# Fitting a minibinder along a nuclease helix

The surface this binder covers is a helical stretch of an SNase domain nuclease from Methylovorus, together with the loops at either end. It displays a mix of aromatic, aliphatic and polar side chains. The binder is a 67-residue minibinder made of two helices joined by a loop. Nothing here comes from a binding experiment: every structure and outcome is predicted.

Target sequence: MFALPPIRFVLPWLCCLALTAHADVSGKVVYIADGDTLTVKTSDNLKYKVRLQGIDAPEQAQAFGNKAKQALAECARGKEAMIESQETDQYGRLLGKVWVDGTDCNLRQLTLGLAWHYKHFAREQTEADRVTYAAAEHAARDEKHGLWADANPTAPWDFRQQENLQKTQDAFKQQWMMHNHRFR

Starting binder: SEFMSDEEELEYLRDFLRKAEEYLNKIRRALRNSEGLTESEIRKLEEAEEFFEELIREVREEIRRVQ

Folding the sequences together gives this model.
């Protein structure tokens, strides 16, 4: 009989403290940073930076970066949003779903072919959201919406890696040249 | 500079070498997992690989010289 694991039920009070960690935030969307990041301002004038959960939009310098930003602005800018959030990241951003007038703006980015459903960000999603978001991305790929009109679009995580690659090469080169100048 | 002892210089060079080797390993992993990358992106990774291989050779030679 599995009536009670004795120690684990005492520990749920620690989990209950975690359950109160993230009340849903509502406010006006006052800024769109890019295709997966925005800022809401609550009625008491607090600002929250929000990262759209489960998706990764093209970088500003990538193809479709401006279109992804514009599409998020069309969904949310200047409108009242409810942020469904379970987490805050290490930079203090709310990680969540952005709801505007019954529209999931995260999902809309996928449907339009303006973001990837990235499995490393999917770990925090519910099973239902993982399934729904994967299906929306798949449909956008099949219909060649947005960035999927390109046969081989570059993922934002690969694009970021390439930019970081050049910066890192230059830093090592500069450090080595400085050492040689100092000692040679 | 003349203000570093050989021991201090070796510590610097060994730390620099470790960091360069770690980054070369990252580049090599990216090349092994390159199926989503364009030919241009792969070429840039290959060029970076060559850069770090040559850099590491130079740093290792300098460590030997200082020892």
């Amino acid at each position: 009989m599995f009536a009670l694991p004795p120690i684990r039920f005492v520990l749920p009070w620690l989990c209950c403290l975690a359950l109160t960690a993230h009340a849903d935030v509502s406010g006006k969307v006052v800024y769109i940073a890019d295709g997966d990041t925005l800022t809401v301002k609550t009625s008491d004038n607090l600002k929250y930076k929000v990262r759209l959960q489960g998706i990764d939009a093209p970088e500003q310098a990538q193809a479709f970066g401006n279109k992804a930003k514009q599409a998020l602005a069309e969904c949310a800018r200047g409108k009242e949003a409810m942020i469904e959030s379970q987490e805050t990241d290490q930079y203090g951003r709310l990680l969540g779903k952005v709801w505007v007038d019954g529209t999931d703006c995260n999902l809309r980015q996928l449907t339009l072919g303006l973001a990837w459903h990235y499995k490393h960000f999917a770990r925090e999603q519910t099973e239902a959201d993982r399934v729904t978001y994967a299906a929306a991305e798949h449909a956008a790929r099949d219909e060649k919406h947005g960035l999927w009109a390109d046969a081989n679009p570059t993922a934002p995580w690969d694009f970021r890696q390439q930019e970081n690659l050049q910066k890192t090469q230059d830093a090592f080169k500069q450090q080595w040249m400085m050492h040689n100048h100092r000692f040679r | 500079s003349e203000f570093m002892s050989d021991e201090e210089e070796l510590e610097y060079l060994r730390d620099f070498l470790r960091k360069a080797e770690e980054y070369l390993n990252k580049i090599r992993r990216a090349l092994r997992n390159s199926e989503g990358l364009t030919e241009s992106e792969i070429r840039k990774l290959e060029e970076a690989e060559e850069f770090f291989e040559e850099l590491i050779r130079e740093v290792r030679e300098e460590i030997r010289r200082v020892q």

All substitutions are in the binder, and residues numbered above 150 belong to the target. Each mutant is built on and compared with the current lead, the best design so far.

## 1. Tyr23Glu and Lys44Ser

Does Tyr23Glu with Lys44Ser strengthen or weaken the complex?

Result: The pair is predicted to strengthen it, and this mutant becomes the current lead.

On helix 1, Tyr23 lies against target Leu165 and Thr168, whereas Glu23 meets Thr168 and Phe172. On helix 2, Lys44 rests on target Gln162, which the smaller serine only grazes. Binder Tyr12 also gains a hydrogen bond to Gln175. Either substitution could be responsible.

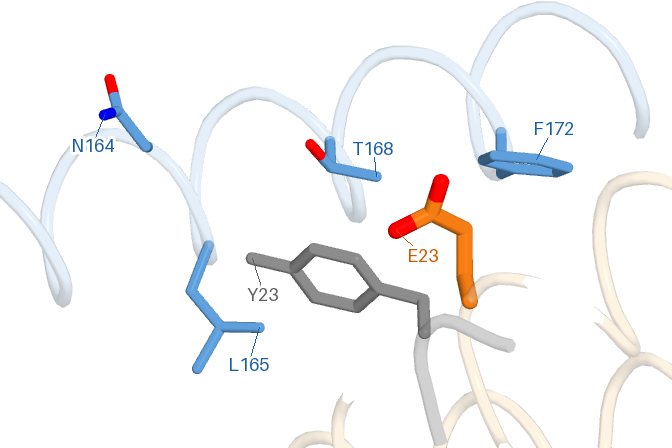
Tyr23Glu near Leu165, Thr168 and Phe172, with the old side chain gray, the new one orange and target residues blue. Only one of the repeated predictions is pictured each time, with dashes for its possible hydrogen bonds; the text follows the consensus of the predictions, so the two can differ.

## 2. Phe16Trp and Ala48Met

Is the Phe16Trp, Ala48Met mutant a better binder, a worse one or equivalent?

Result: A far worse binder, by prediction.

Phe16, on helix 1, nestles against target Phe172, Gln175 and Trp176, while Ala48, on helix 2, skims Leu165 and Gln169. The mutant cannot be placed reliably on the target. Both side chains grow, so crowding is a plausible cause.

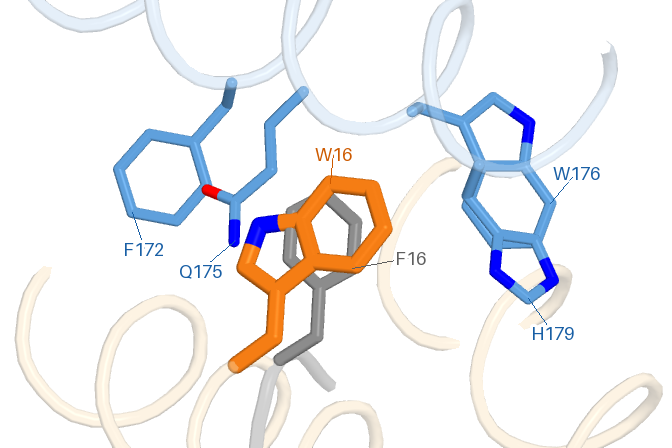
Phe16Trp beside target Phe172, Gln175, Trp176 and His179.

## 3. Glu9Lys and Tyr12Trp

Does the binder gain or lose affinity with Glu9Lys and Tyr12Trp?

Result: Neither; predicted affinity is about the same, so the lead stays.

These helix 1 positions give up hydrogen bonds to target His179 and Gln175. Instead, Lys9 leans on Phe183, and Trp12 on Trp176 and His179. The new packing may offset the lost bonds.

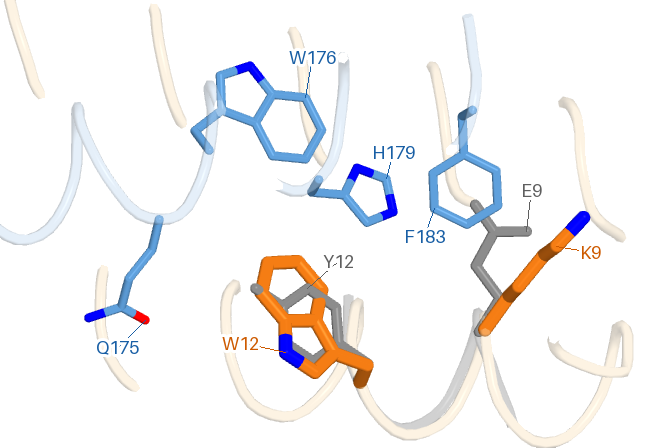
Tyr12Trp and Glu9Lys with target Gln175, Trp176, His179 and Phe183.

## 4. Lys19Ile and Glu41Leu

Is the Lys19Ile, Glu41Leu mutant going to bind worse?

Result: No, it is expected to bind better, and both substitutions carry forward.

Position 19, on helix 1, touches target Phe172 either way. Early in helix 2, Glu41 holds a negative charge close to target Asp158, while the neutral leucine settles against Gln161. Binder Phe51 also reaches Phe172. Relief of charge repulsion probably helps, though the pair is not separated.

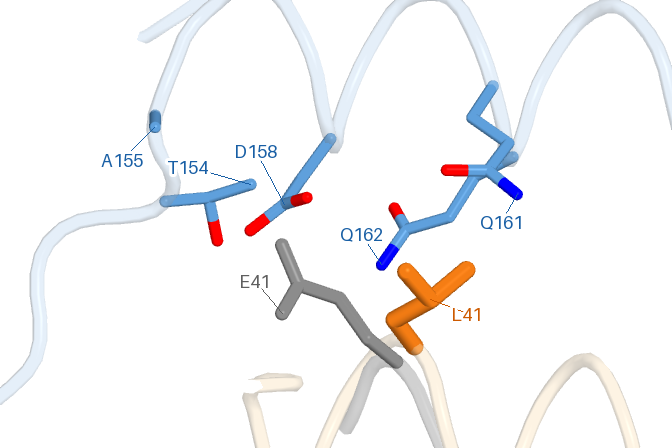
Glu41Leu near target Asp158, Gln161 and Gln162.

## 5. Thr38Ser and Ser40Glu

Compared with the current lead, do Thr38Ser and Ser40Glu improve binding?

Result: No, computed binding is on a par, and the lead is unchanged.

In the connecting loop, residue 38 only brushes target Asp158 and Gln162, before and after. Nearby, position 40 trades a hydrogen bond to Gln162 for one to Thr154, apparently an even exchange.

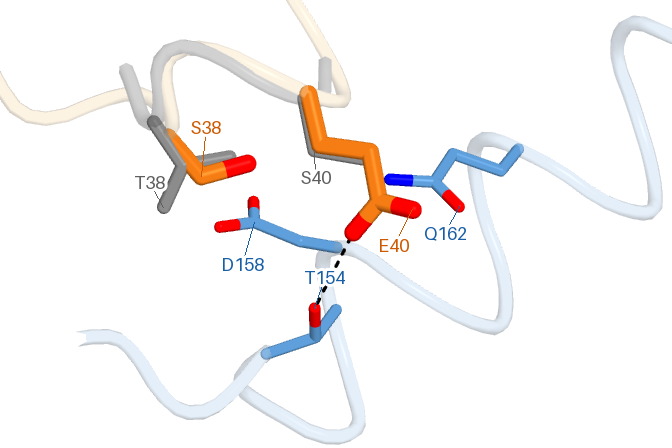
Ser40Glu and Thr38Ser with target Thr154, Asp158 and Gln162.

## 6. Phe16Ser and Ser44Tyr

Does the Phe16Ser, Ser44Tyr mutant retain, exceed or fall short of the lead's binding?

Result: It is predicted to fall far short.

No dependable model of the complex emerges. Serine removes the ring that meets target Phe172, Gln175 and Trp176, while tyrosine adds bulk near Gln162 and Leu165. Lost hydrophobic packing, crowding or both could be to blame.

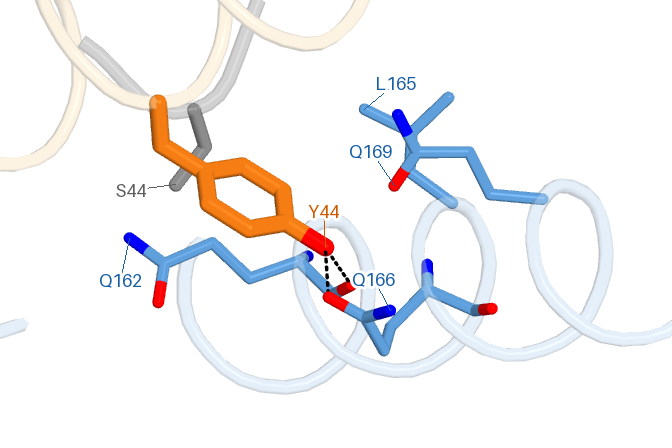
Ser44Tyr beside target Gln162, Leu165, Gln166 and Gln169.

## 7. Glu2Leu and Phe16Leu

Do Glu2Leu and Phe16Leu strengthen or weaken the complex?

Result: They do neither in the prediction, and are not kept.

Leu16 holds on to target Phe172 and Trp176 but loses Gln175, suggesting that a hydrophobic side chain can serve here without a ring. In the N-terminal loop, Glu2 grazes Arg182 and Phe183, and Leu2 finds no lasting partner.

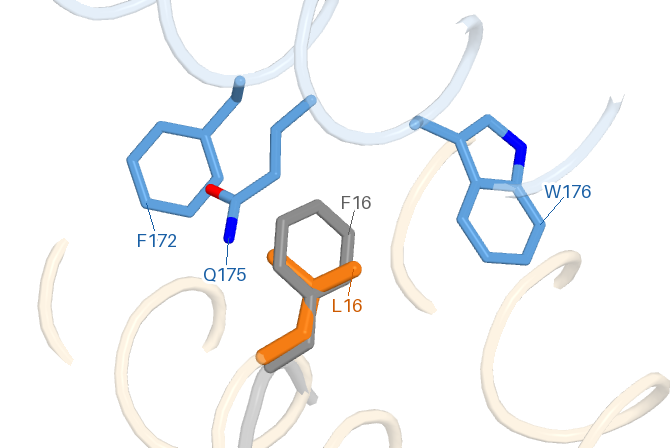
Phe16Leu with target Phe172, Gln175 and Trp176.

## 8. Leu13Val and Phe51Leu

Do Leu13Val and Phe51Leu make a better, worse or equivalent binder?

Result: A worse binder, as modelled.

Val13, on helix 1, still reaches target Trp176 and His179. Leu51, on helix 2, keeps Gln169 and Lys173 but loses Phe172, and binder Glu58 stops packing against Trp176. Two smaller side chains probably cover the target's aromatic rings less well.

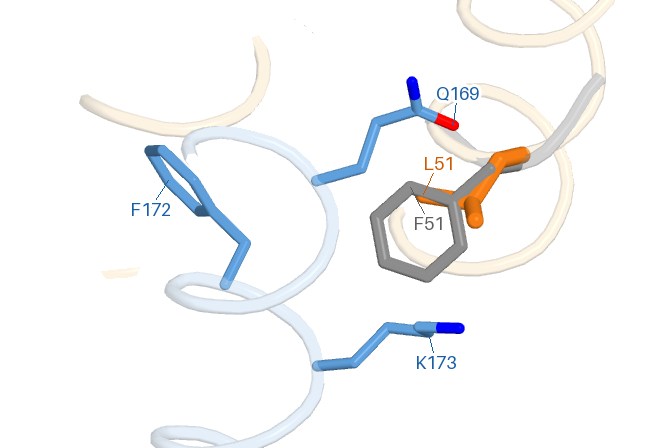
Phe51Leu near target Gln169, Phe172 and Lys173.

## 9. Ile27Tyr and Leu41Ser

Does the Ile27Tyr, Leu41Ser mutant gain or lose affinity?

Result: Neither; computed affinity holds steady, and the lead stands.

Tyr27, on helix 1, sits on target Leu165 as isoleucine does. Ser41 replaces leucine's packing with hydrogen bonds to Asp158 and Gln161, and binder Thr38 also bonds to Asp158. These gains may balance the contacts that binder Ala48 and Phe51 lose with Gln169 and Phe172.

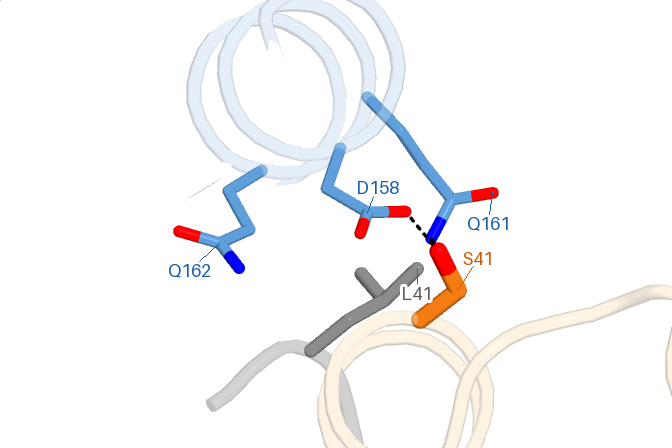
Leu41Ser with target Asp158, Gln161 and Gln162.

## 10. Glu2Phe and Glu58Asp

Will the Glu2Phe, Glu58Asp mutant bind worse?

Result: No, about equally by prediction, so the lead remains.

Phe2, like leucine before it, makes no stable contact. On helix 2, the shorter Asp58 stays against target Trp176 but loses glutamate's hydrogen bond to it, which suggests that bond is dispensable.

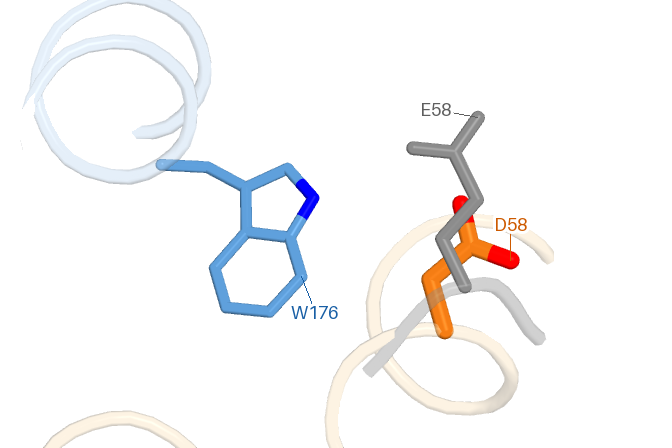
Glu58Asp beside target Trp176.

## 11. Leu37Lys and Thr38Ser

Against the current lead, has binding improved with Leu37Lys and Thr38Ser?

Result: Yes, predicted binding improves greatly, and this mutant takes the lead.

Leu37 has no steady partner, and Lys37 only brushes target Asp158. Residue 38, however, goes from a glancing touch to a close fit: serine packs against Thr154 and Asp158, hydrogen-bonds to the backbone of Ala155, and bonds to Asp158 through both side chain and backbone. Binder Ser40 and the Leu41 backbone add hydrogen bonds to Thr154 and Gln162, respectively.

Thr38Ser forms no such network in mutant 5, so context matters. Lysine's positive charge may draw the loop toward Asp158, or Glu40 may mask the benefit in that earlier mutant.

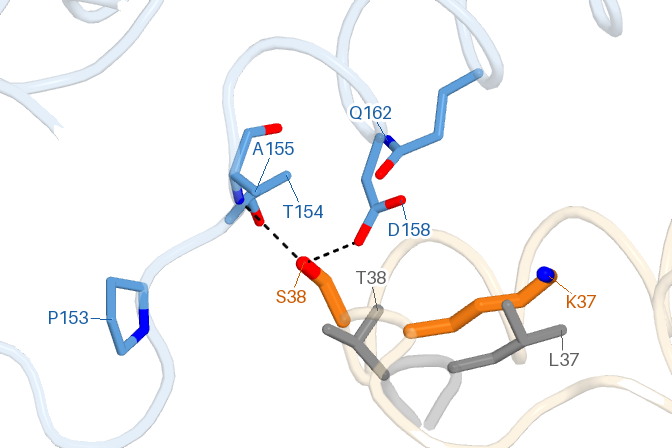
Thr38Ser and Leu37Lys near target Thr154, Ala155, Asp158 and Gln162.

## 12. Leu13Asn and Glu39Pro

Does the Leu13Asn, Glu39Pro mutant retain, exceed or fall short of the lead's binding?

Result: It is expected to retain it, without displacing the lead.

Asn13 keeps target Trp176 but releases His179, which binder Met4 picks up. Pro39 touches Asn152 as glutamate does, and probably fits because proline is well tolerated at the start of a helix.

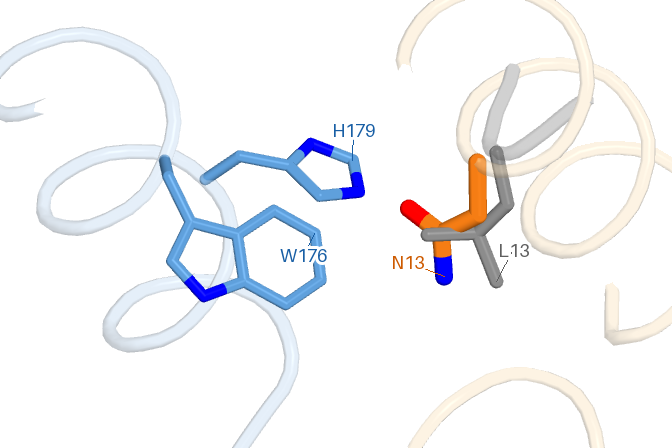
Leu13Asn with target Trp176 and His179.

## 13. Glu39Gln and Leu41Ser

Does Glu39Gln with Leu41Ser strengthen or weaken the complex?

Result: It weakens the modelled complex sharply.

Gln39 lets go of target Asn152. Ser41 hydrogen-bonds to Gln161 but gives up leucine's packing across Asp158, Gln161 and Gln162, and binder Ser38 loses Thr154 and Ala155. Leu41Ser is tolerated in mutant 9, so leucine may matter more once the loop is docked, or Gln39 may be at fault.

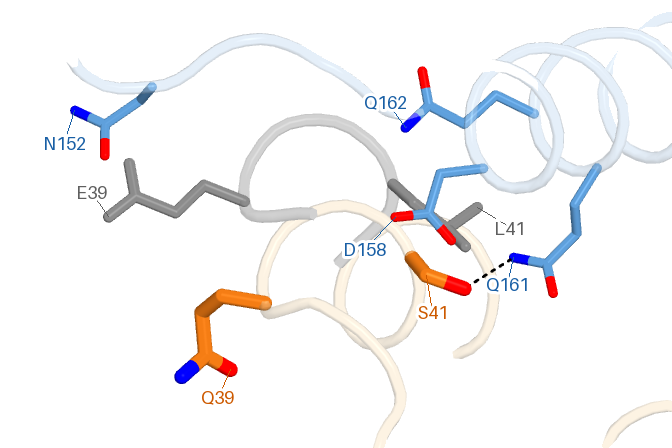
Leu41Ser and Glu39Gln near target Asn152, Asp158, Gln161 and Gln162.

## 14. Ile19Lys and Glu23Val

With Ile19Lys and Glu23Val, is the binder better, worse or equivalent?

Result: Equivalent in the prediction, so neither is adopted.

Both positions keep their target partners, Phe172 for residue 19 and Thr168 and Phe172 for residue 23, although binder Phe51 slips off Phe172. Restoring lysine at little apparent cost hints that Glu41Leu matters more in mutant 4, though Val23 could be compensating.

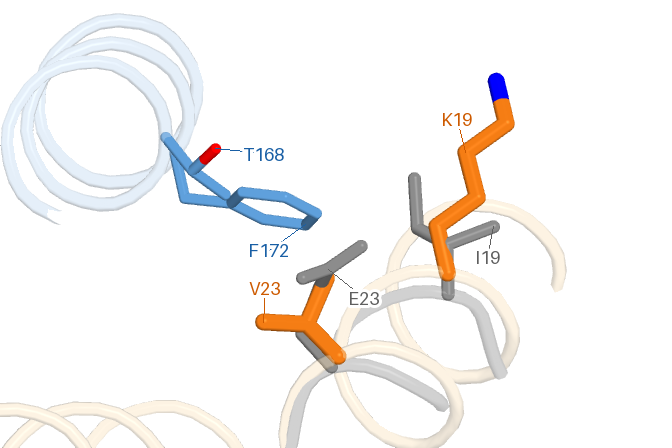
Glu23Val and Ile19Lys beside target Thr168 and Phe172.

## 15. Ile19Leu and Val59Tyr

Is affinity gained or lost with Ile19Leu and Val59Tyr?

Result: Neither; predicted affinity is essentially unchanged, as is the lead.

Leu19 still meets target Phe172. Tyr59, on helix 2, keeps valine's contact with Trp176, while binder Leu13 and Phe16 lose theirs. The larger ring seems to redistribute the packing without improving it.

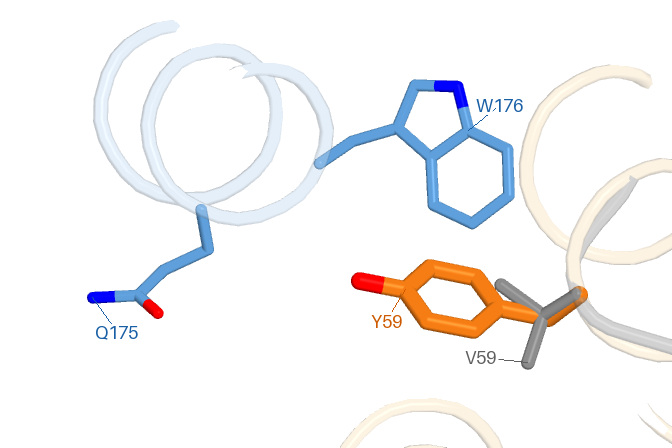
Val59Tyr with target Gln175 and Trp176.

## 16. Ser44Asn and Leu55Tyr

Is the Ser44Asn, Leu55Tyr mutant going to bind worse?

Result: Yes, it is predicted to bind far worse.

Asn44, like serine, hardly reaches target Gln162 and Leu165. Tyr55, on helix 2, keeps leucine's partners, Phe172 and Trp176. The losses appear elsewhere: binder Phe16 leaves Phe172, and the hydrogen bonds from Ser38 to Ala155 and Leu41 to Gln162 disappear. The binder may sit slightly differently as a whole.

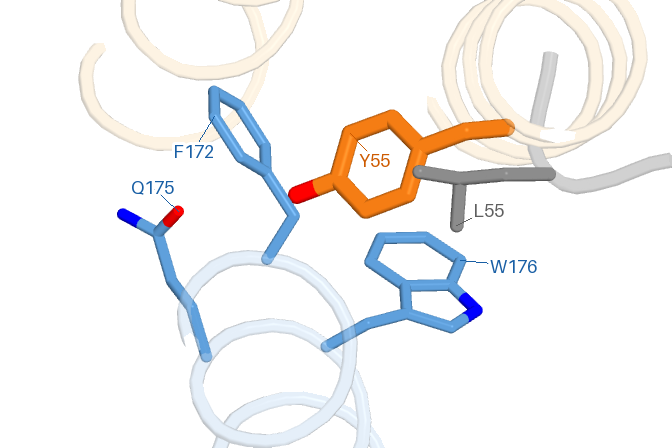
Leu55Tyr near target Phe172, Gln175 and Trp176.

## 17. Met4Tyr and Leu55Tyr

Do Met4Tyr and Leu55Tyr improve on the current lead's binding?

Result: No, computed binding is comparable, and the lead holds.

In the N-terminal loop, Tyr4 keeps target Phe183 and adds Arg182. With Tyr55, binder Phe16 again shifts from Phe172 to His179, but the hydrogen bonds around the connecting loop survive. This points toward Asn44 as the problem in mutant 16, unless Tyr4 compensates here.

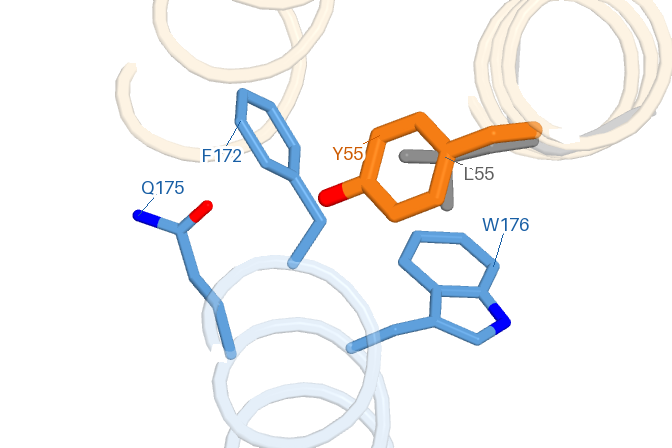
Leu55Tyr alongside target Phe172, Gln175 and Trp176.

## 18. Leu45Lys and Arg65Asp

Does the Leu45Lys, Arg65Asp mutant retain, exceed or fall short of the lead's binding?

Result: It falls short in the prediction.

At the end of helix 2, Arg65Asp removes a positive charge near target Arg184 but forms no lasting contact. Lys45 still lies on Leu165, yet binder Ser38 loses its packing and its bond to Ala155. Placing a charge against the target's leucine may cost more than the relieved repulsion returns.

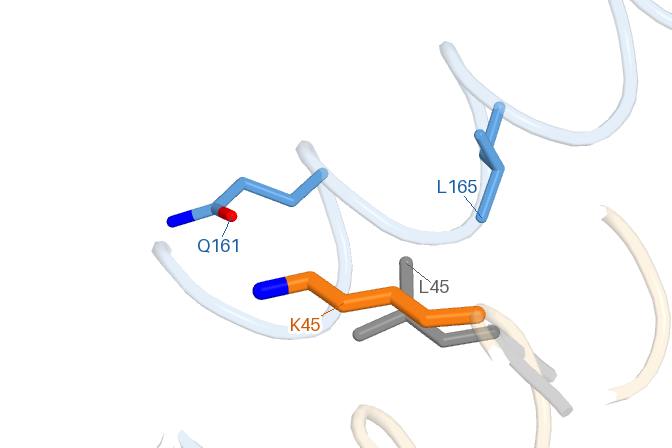
Leu45Lys with target Gln161 and Leu165.

## What this target wants

The best design overall is mutant 11, predicted to bind far better than the start. It carries Lys19Ile, Tyr23Glu, Leu37Lys, Thr38Ser, Glu41Leu and Lys44Ser.

Final binder: SEFMSDEEELEYLRDFLRIAEEELNKIRRALRNSEGKSESLIRSLEEAEEFFEELIREVREEIRRVQ

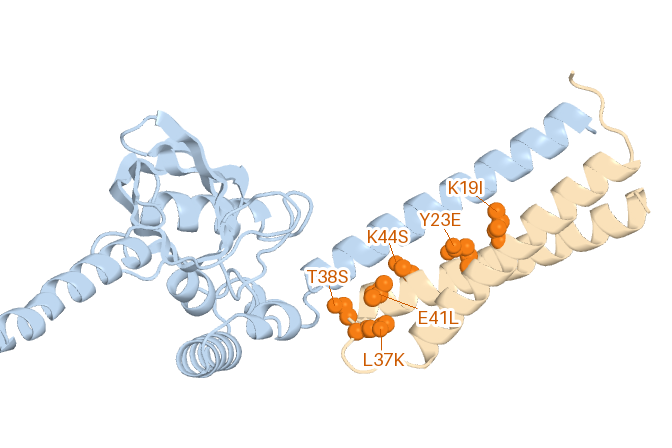
The whole final complex, with the target pale blue, the binder pale orange and side chains that differ from the start as orange spheres.

The predictions favor hydrophobic cover for target Phe172 and Trp176, supplied by binder Leu13, Phe16, Phe51, Phe52, Leu55 and Val59, with leucine also acceptable at 16. Binder Ile27, Leu45 and Ala48 extend that cover over Leu165. Toward the target's C terminus, binder Glu9 and Tyr12 add replaceable hydrogen bonds, and Glu62 forms a salt bridge with Arg184.

Around target Thr154, Ala155 and Asp158, the predictions favor a hydrogen-bonded loop: Lys37 together with Ser38, supported by Ser40 and an uncharged Leu41. Binder positions 2, 19 and 23 accept some variety.

Because substitutions come in pairs, the warnings are inferences. The predictions argue against an acid at 41, a charge at 45, tryptophan or serine at 16, larger side chains at 44 and 48, shrinking 13 and 51 together, and pairing Gln39 with Ser41. They favor designs that keep both the aromatic packing and the loop's hydrogen bonds intact.